The target is a YCII-related domain-containing protein from Aspergillus.

Target sequence: MSFYRLSRGVPTLPLAKASLPRGVASPRHVGKRSMATANSKKKEFLCILPDKPDALNLRKQVRPAHLEDIKPLVASGRVVAGGAMVERHPEEGEGVPFKGSMMIYTGESIEDVRETLMKDIYAKSGVWDLEKAQIIPFISAIREQLSKR

Starting minibinder sequence: QEEFSAIFESQASAAEKGDPKDPKVRKEMKMKYGAIQDVIKRAEKAGEVSKEEAEAALAKLRAIYEAFLNKQ

The two are predicted to dock like this:
């Protein structure tokens, strides 16, 4: 049994260079966008989202989809912090012992934030134990990442 | 893949200790079924599994879900 796979070589075909006219103008945005103003007025909510006891393997399988789905929420300002809660910090080479998530959502109310988090694939798939979830009004004072590397 | 079906089967077995006719239990299982379908389809689109592997995983997932729905 054999299969054919085209070898991936260095590109050899030169691309034709296209000349584009300069001066394509689009209207400039004047004034502020109401969506951005509304987001800046929303309140923050600290959410403690424990995993169900047997959800570790499910969380690992669902996690790529969750991380993809979080990106637009971060971009829109609906999520301003997030991370995994762990049973302990893992040793080098050890699997991560996930036990839940911490998220800081923005929203108008606890109910608004609950509606948002219930749409998360971790909520839908049963990774999070929503009966144990805490949604706590929050006023950020300091938020900094650890130094990289 | 087989890991997704095994995980969902474990969830269905746990739900069987409850009442599979309970509307809350059925709603939760329907949501889990939909979420895992979505994950399998995303894995196929990303090239992480083949079309044939995704179809087999989805068929197995459906069989498990239908068996859950038929429990008394």
């Amino acid at each position: 049994m054999s299969f054919y796979r085209l070898s991936r070589g260095v590109p050899t075909l030169p691309l034709a260079k296209a000349s584009l006219p300069r001066g394509v103008a689009s209207p400039r945005h004047v004034g502020k966008r109401s969506m951005a103003t509304a987001n800046s007025k929303k309140k923050e909510f600290l959410c403690i989202l424990p995993d169900k006891p047997d959800a570790l393997n499910l969380r690992k399988q669902v996690r790529p989809a969750h991380l993809e789905d979080i990106k637009p929420l971060v971009a829109s300002g609906r999520v301003v912090a997030g991370g995994a809660m762990v049973e302990r910090h893992p040793e080098e080479g050890e699997g991560v012992p996930f036990k839940g998530s911490m998220m800081i959502y923005t929203g108008e109310s606890i109910e608004d934030v609950r509606e948002t988090l219930m749409k998360d694939i971790y909520a839908k798939s049963g990774v999070w134990d929503l009966e144990k979830a805490q949604i706590i009004p929050f006023i950020s004072a300091i938020r900094e990442q650890l130094s990289k590397r | 893949q087989e890991e997704f079906s095994a995980i969902f089967e474990s969830q269905a077995s746990a739900a069987e200790k409850g009442d599979p006719k309970d509307p809350k239990v059925r709603k939760e299982m329907k949501m889990k079924y939909g979420a895992i379908q979505d994950v399998i389809k995303r894995a196929e689109k990303a090239g992480e599994v083949s079309k044939e592997e995704a179809e087999a995983a989805l068929a197995k997932l459906r069989a498990i879900y239908e068996a859950f729905l038929n429990k008394q």

All structures and outcomes here came from computational prediction, and none has been tested experimentally.

## Trial 1: D38K and R42Q

Together, D38K and R42Q were predicted to diminish binding sharply compared with the starting design. Both positions lay in the binder's second helix, where Asp38 had only grazed target Ile121, while Arg42 had packed against target Ala65 and formed a salt bridge with Asp69. The variant had no reliable pose. Neutral glutamine cannot form that bridge, a plausible cause, though the two mutations could not be judged separately.

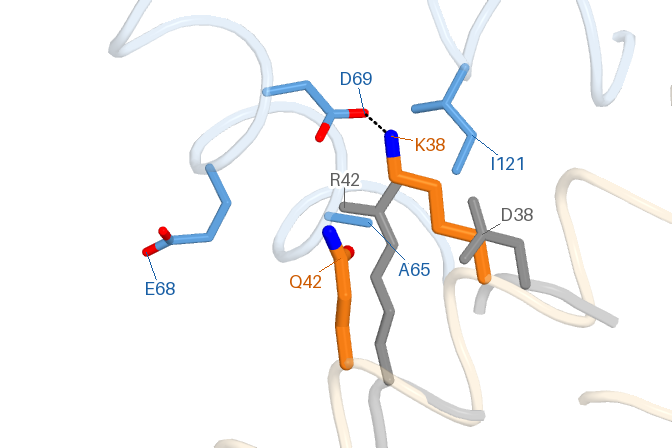
R42Q and D38K near target Ala65, Glu68, Asp69 and Ile121, with old side chains in gray, new ones in orange and target residues in blue. The close-ups each come from a single predicted structure, whose polar contacts are dashed; only those that persist from model to model count as bonds in the text.

## Trial 2: I7D and R42K

Pairing I7D with R42K was predicted to diminish binding greatly, and the binder could not be placed with confidence. Ile7, in its first helix, had rested against target Leu58 and Gln61, so aspartate put a charge where a hydrophobic side chain had been. Lysine kept the positive charge at position 42 but lacked arginine's broad, hydrogen-bonding guanidinium group. Either change could have been responsible.

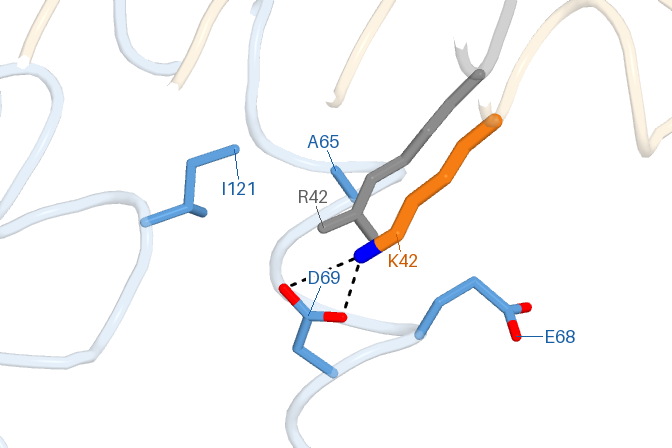
R42K with target Ala65, Glu68, Asp69 and Ile121.

## Trial 3: R42N

R42N alone brought a large predicted drop in binding, with no dependable pose. Asparagine is short and neutral, so it probably could replace neither the packing on target Ala65 nor the bridge to Asp69. Changing this one binder residue was enough to unsettle the modelled complex.

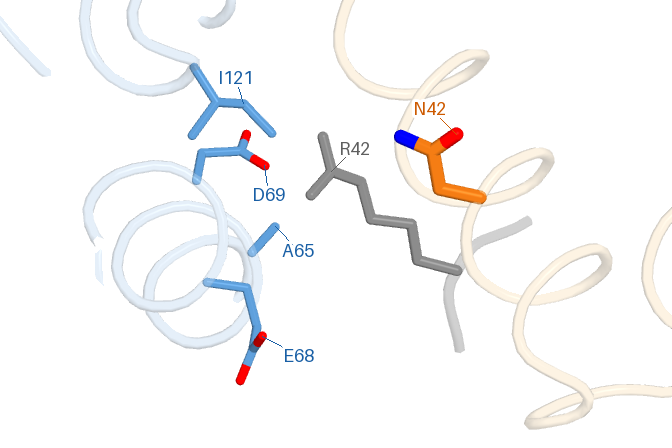
R42N beside target Ala65, Glu68, Asp69 and Ile121.

## Trial 4: R42H

With R42H, binding was predicted to diminish, though less severely than with asparagine. The pose was again uncertain. Histidine is shorter than arginine and mostly uncharged at neutral pH, which likely made it a poor partner for target Asp69.

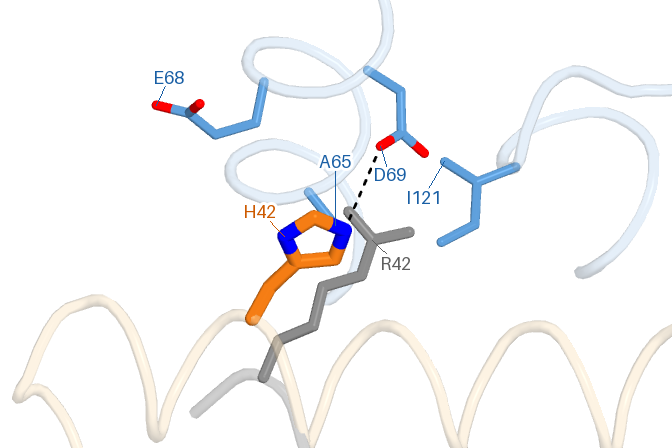
R42H and the target residues Ala65, Glu68, Asp69 and Ile121.

## Trial 5: D38P and R42G

The combination of D38P and R42G was predicted to diminish binding heavily and gave no trustworthy pose. Glycine removed the side chain that had reached target Ala65 and Asp69, while proline replaced the binder aspartate that had brushed target Ile121. Both residues tend to destabilize helices, so damage to the binder's own fold may have added to the loss.

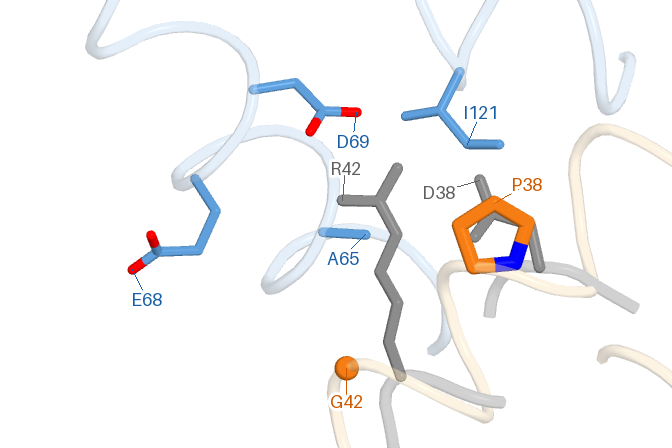
R42G and D38P near target Ala65, Glu68, Asp69 and Ile121.

## Trial 6: A35Q

A steep fall in binding was predicted for A35Q. Ala35, in the binder's second helix, had sat against target Lys124 and Ser125, and the variant found no convincing placement. The helix probably approached the target too closely here to accommodate glutamine.

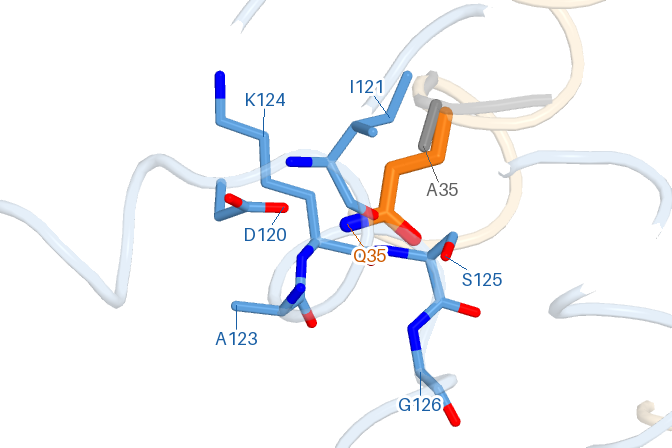
A35Q laid onto the earlier design's pose, near target Ile121, Lys124 and Ser125.

## Trial 7: A46K

A46K left predicted binding essentially unchanged. Ala46, further along the second helix, had made no consistent contact, whereas the lysine formed a salt bridge with target Glu68. An exposed bridge may barely repay the cost of displacing water and restraining a flexible side chain. The starting design remained the running best.

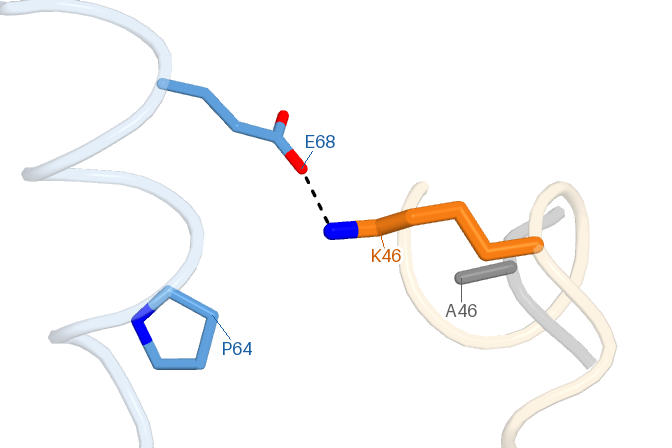
A46K near target Pro64 and Glu68, with the old binder laid onto the new pose.

## Trial 8: Q11N and A35S

Q11N with A35S made no appreciable difference to predicted binding, and neither was kept. In the first helix, Gln11 had lightly touched target Leu58 and Ser125, while Asn11 packed on Leu58. Binder Ser35 retained alanine's contacts with target Lys124 and Ser125 and added Ile121. This fitted the idea that position 35 needed a small residue, although the paired mutations could have offset each other.

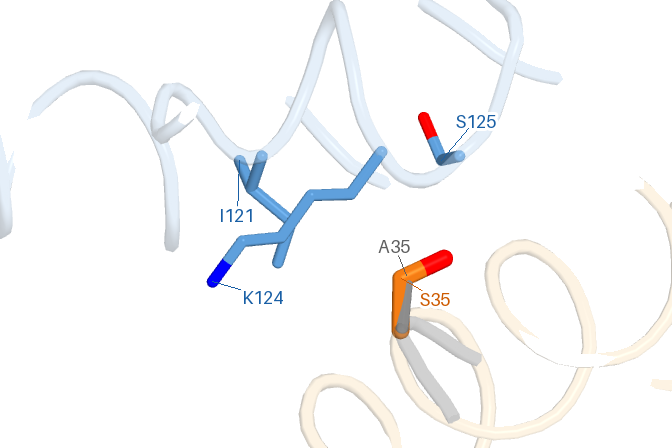
A35S against target Ile121, Lys124 and Ser125.

## Trial 9: K24V

Predicted binding held about level with K24V. Lys24, in the second helix, had formed a salt bridge with target Glu131, and valine made no lasting contact. That bridge apparently contributed little, and the mutation was not carried forward.

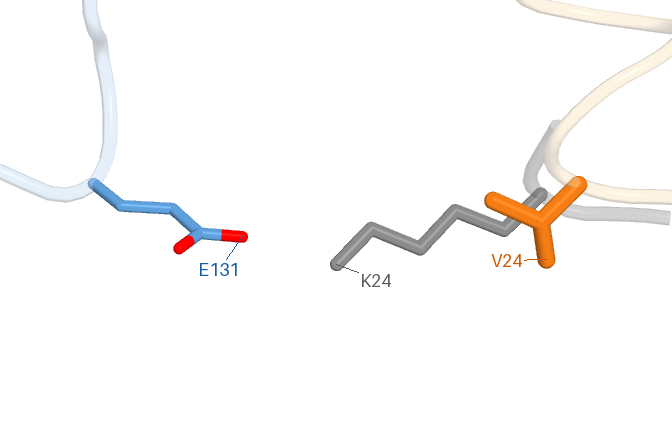
K24V with target Glu131.

## Trial 10: K32Q

K32Q was predicted to boost binding substantially. Lys32, in the second helix, had packed on target Ser125 and shared a backbone-to-backbone hydrogen bond with Lys124, but its positive charge lay close to target Lys52. Glutamine preserved the packing and the hydrogen bond without that charge, so relief of repulsion was the likely explanation.

Elsewhere, binder Glu3 gained a backbone hydrogen bond to target Gln61, and binder Ala6 came to rest on target Asn57 and Gln61. This variant became the running best.

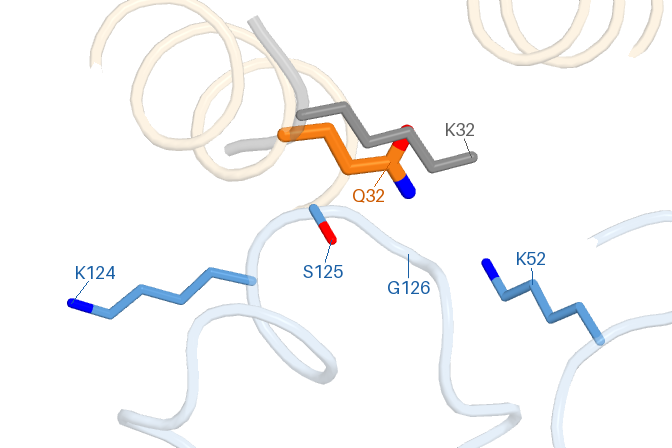
K32Q among target Lys52, Lys124, Ser125 and Gly126.

## Trial 11: A6L

Against the new running best, A6L was predicted to diminish binding. Leucine touched target Asn57 and Gln61 just as alanine had, but binder Ser10, a turn along the first helix, lost its packing on target Leu58. The bulkier side chain may have propped the helix away from the surface.

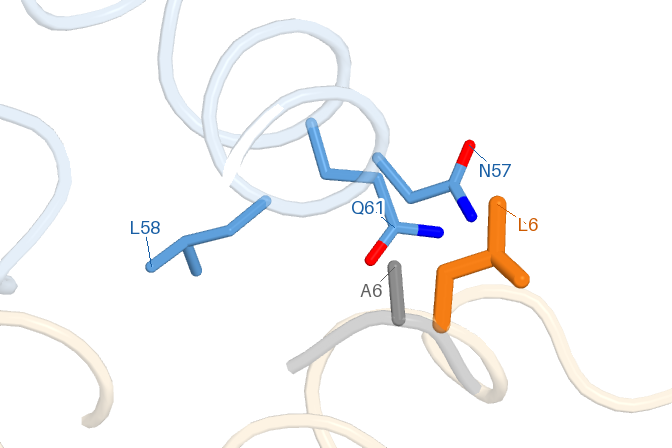
A6L beside target Asn57, Leu58 and Gln61.

## Trial 12: F4W and R42M

F4W and R42M together were predicted to diminish binding severely. In the binder's N-terminal loop, Trp4 packed on target Gln61, which Phe4 had only skimmed in the running best. Binder Met42 still lay against target Ala65 but could not bridge to Asp69. Backbone hydrogen bonds from binder Ile7 to target Gln61 and from binder Gln32 to target Lys124 also disappeared. The result was consistent with position 42 needing more than packing, though tryptophan may have shared the blame.

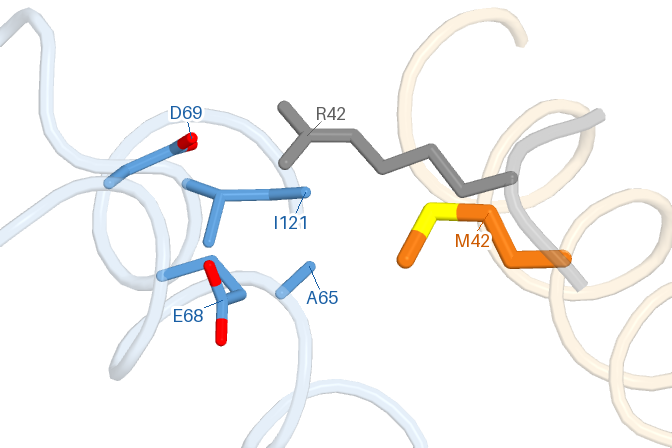
R42M near target Ala65, Glu68, Asp69 and Ile121.

## Trial 13: A35D and R42H

For A35D plus R42H, the prediction was a major loss of binding, with no reliable pose. Aspartate brought extra bulk and a charge to the spot where binder Ala35 had met target Lys124 and Ser125, and histidine displaced the arginine that paired with target Asp69. R42H alone had been less harmful, hinting that aspartate added damage, but that comparison came from before K32Q.

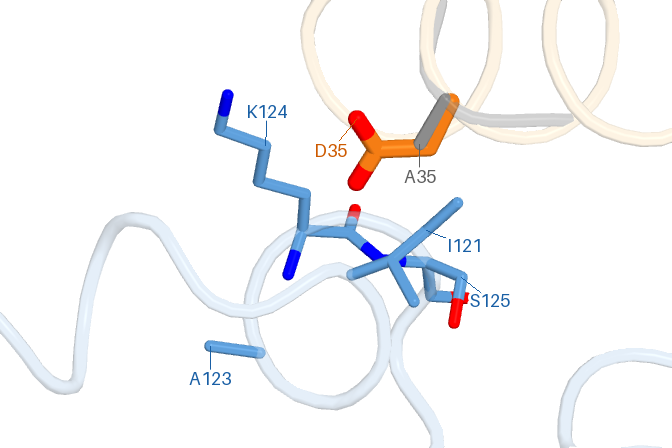
A35D laid onto the earlier design's pose, near target Ile121, Ala123, Lys124 and Ser125.

## Trial 14: K24R

K24R was predicted neither to boost nor to diminish binding noticeably, and it was not kept. Binder Lys24 by then made only glancing contact with target Glu131, and arginine found no stable partner. As with valine, the position seemed to matter little.

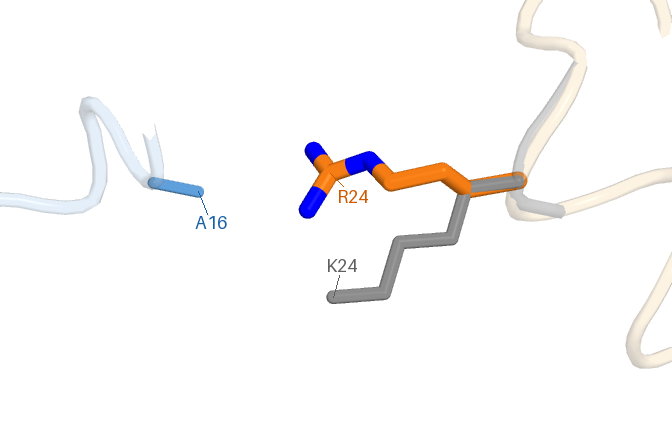
K24R with target Ala16, the old binder laid onto the new pose.

## Trial 15: E3Y and R26Q

E3Y combined with R26Q was predicted to boost binding. Tyr3, in the N-terminal loop, kept the backbone hydrogen bond to target Gln61 that glutamate had made. Position 26, in the second helix, had no regular target contact before or after. Elsewhere, binder Arg42 gained a salt bridge with target Glu68, while binder Ile7 lost its packing on target Leu58.

A small shift in pose may have helped, but the local contacts did not explain the gain, and neither mutation could be credited alone. Both entered the running best.

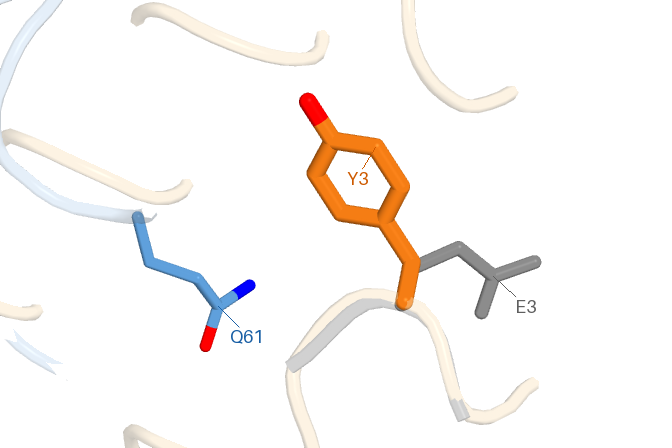
E3Y next to target Gln61.

## Trial 16: I36K

A further boost in binding was predicted for I36K, which was also carried forward. Ile36, in the second helix, had just brushed target Ser125, and lysine made similarly faint contact with Ser125 and Leu58. These contacts offered no clear explanation. Lysine might simply have suited a partly exposed helical site better than a branched hydrophobic residue.

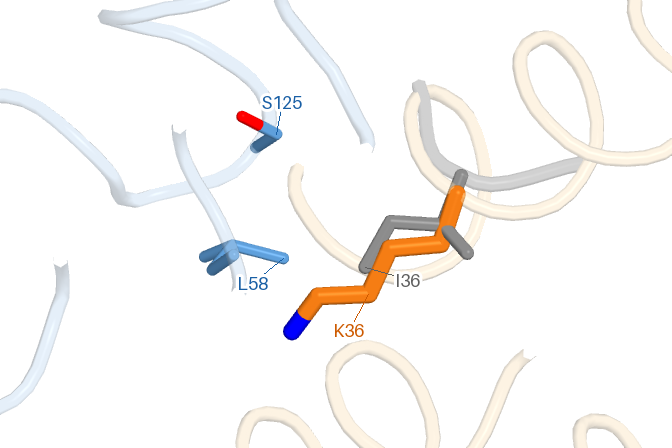
I36K near target Leu58 and Ser125.

## Trial 17: A6L

Applied to this running best, A6L was predicted to diminish binding strongly. Leucine packed on target Asn57 as alanine had, yet the distant bridge between binder Arg42 and target Glu68 was lost. In both backgrounds, leucine gained no new partner and a contact vanished elsewhere, suggesting that its bulk disturbed how the binder sat.

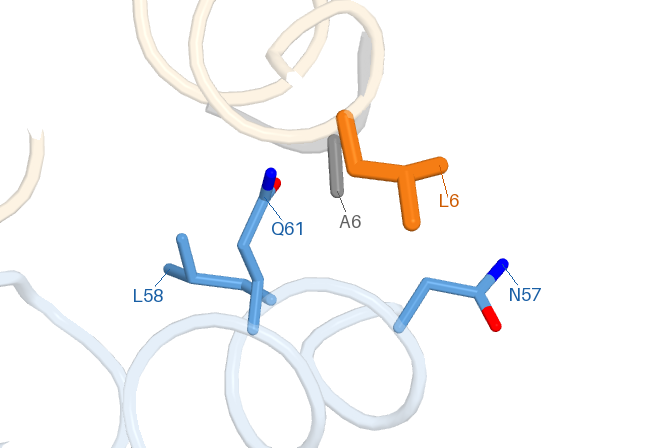
A6L with target Asn57, Leu58 and Gln61.

## What the predictions favor

The best design overall came from trial 16 and carried E3Y, R26Q, K32Q and I36K. It had a confidently modelled interface and was predicted to bind far better than the starting design.

Final sequence: QEYFSAIFESQASAAEKGDPKDPKVQKEMKMQYGAKQDVIKRAEKAGEVSKEEAEAALAKLRAIYEAFLNKQ

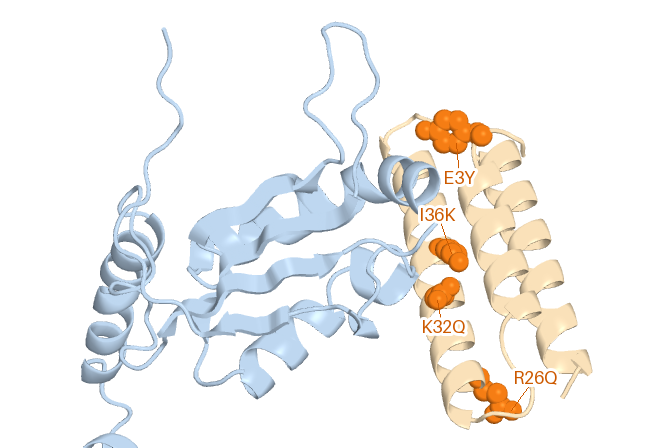
The final complex, with the target in pale blue, the binder in pale orange and side chains that differ from the start as orange spheres.

The predictions favored arginine at binder position 42, where it formed salt bridges with target Glu68 and Asp69, packed on Ala65 and hydrogen-bonded to its backbone. Every variant that replaced it fared worse, although only asparagine and histidine were tried alone.

Along the same helix, binder Met31, Gln32 and Ala35 covered the target's Lys124 to Gly126 stretch, and hydrophobic Val39 met target Val62 and Ile121. Position 32 did best with neutral glutamine, the largest predicted gain, which argued against a positive charge near target Lys52. Position 35 appeared to need a small side chain such as alanine or perhaps serine.

At the binder's N-terminal end, Tyr3 and Ile7 made backbone hydrogen bonds to target Gln61, with Ile7 also packing on it. Binder Ala6 lay against target Asn57, and binder Ser10 against target Leu58. Tyr3 with Gln26, and Lys36, were favored for reasons that remained unclear.

Overall, the predictions favored keeping Arg42, leaving position 32 uncharged and avoiding bulk at positions 6 and 35. Outlying salt bridges from binder positions 24 and 46 offered little.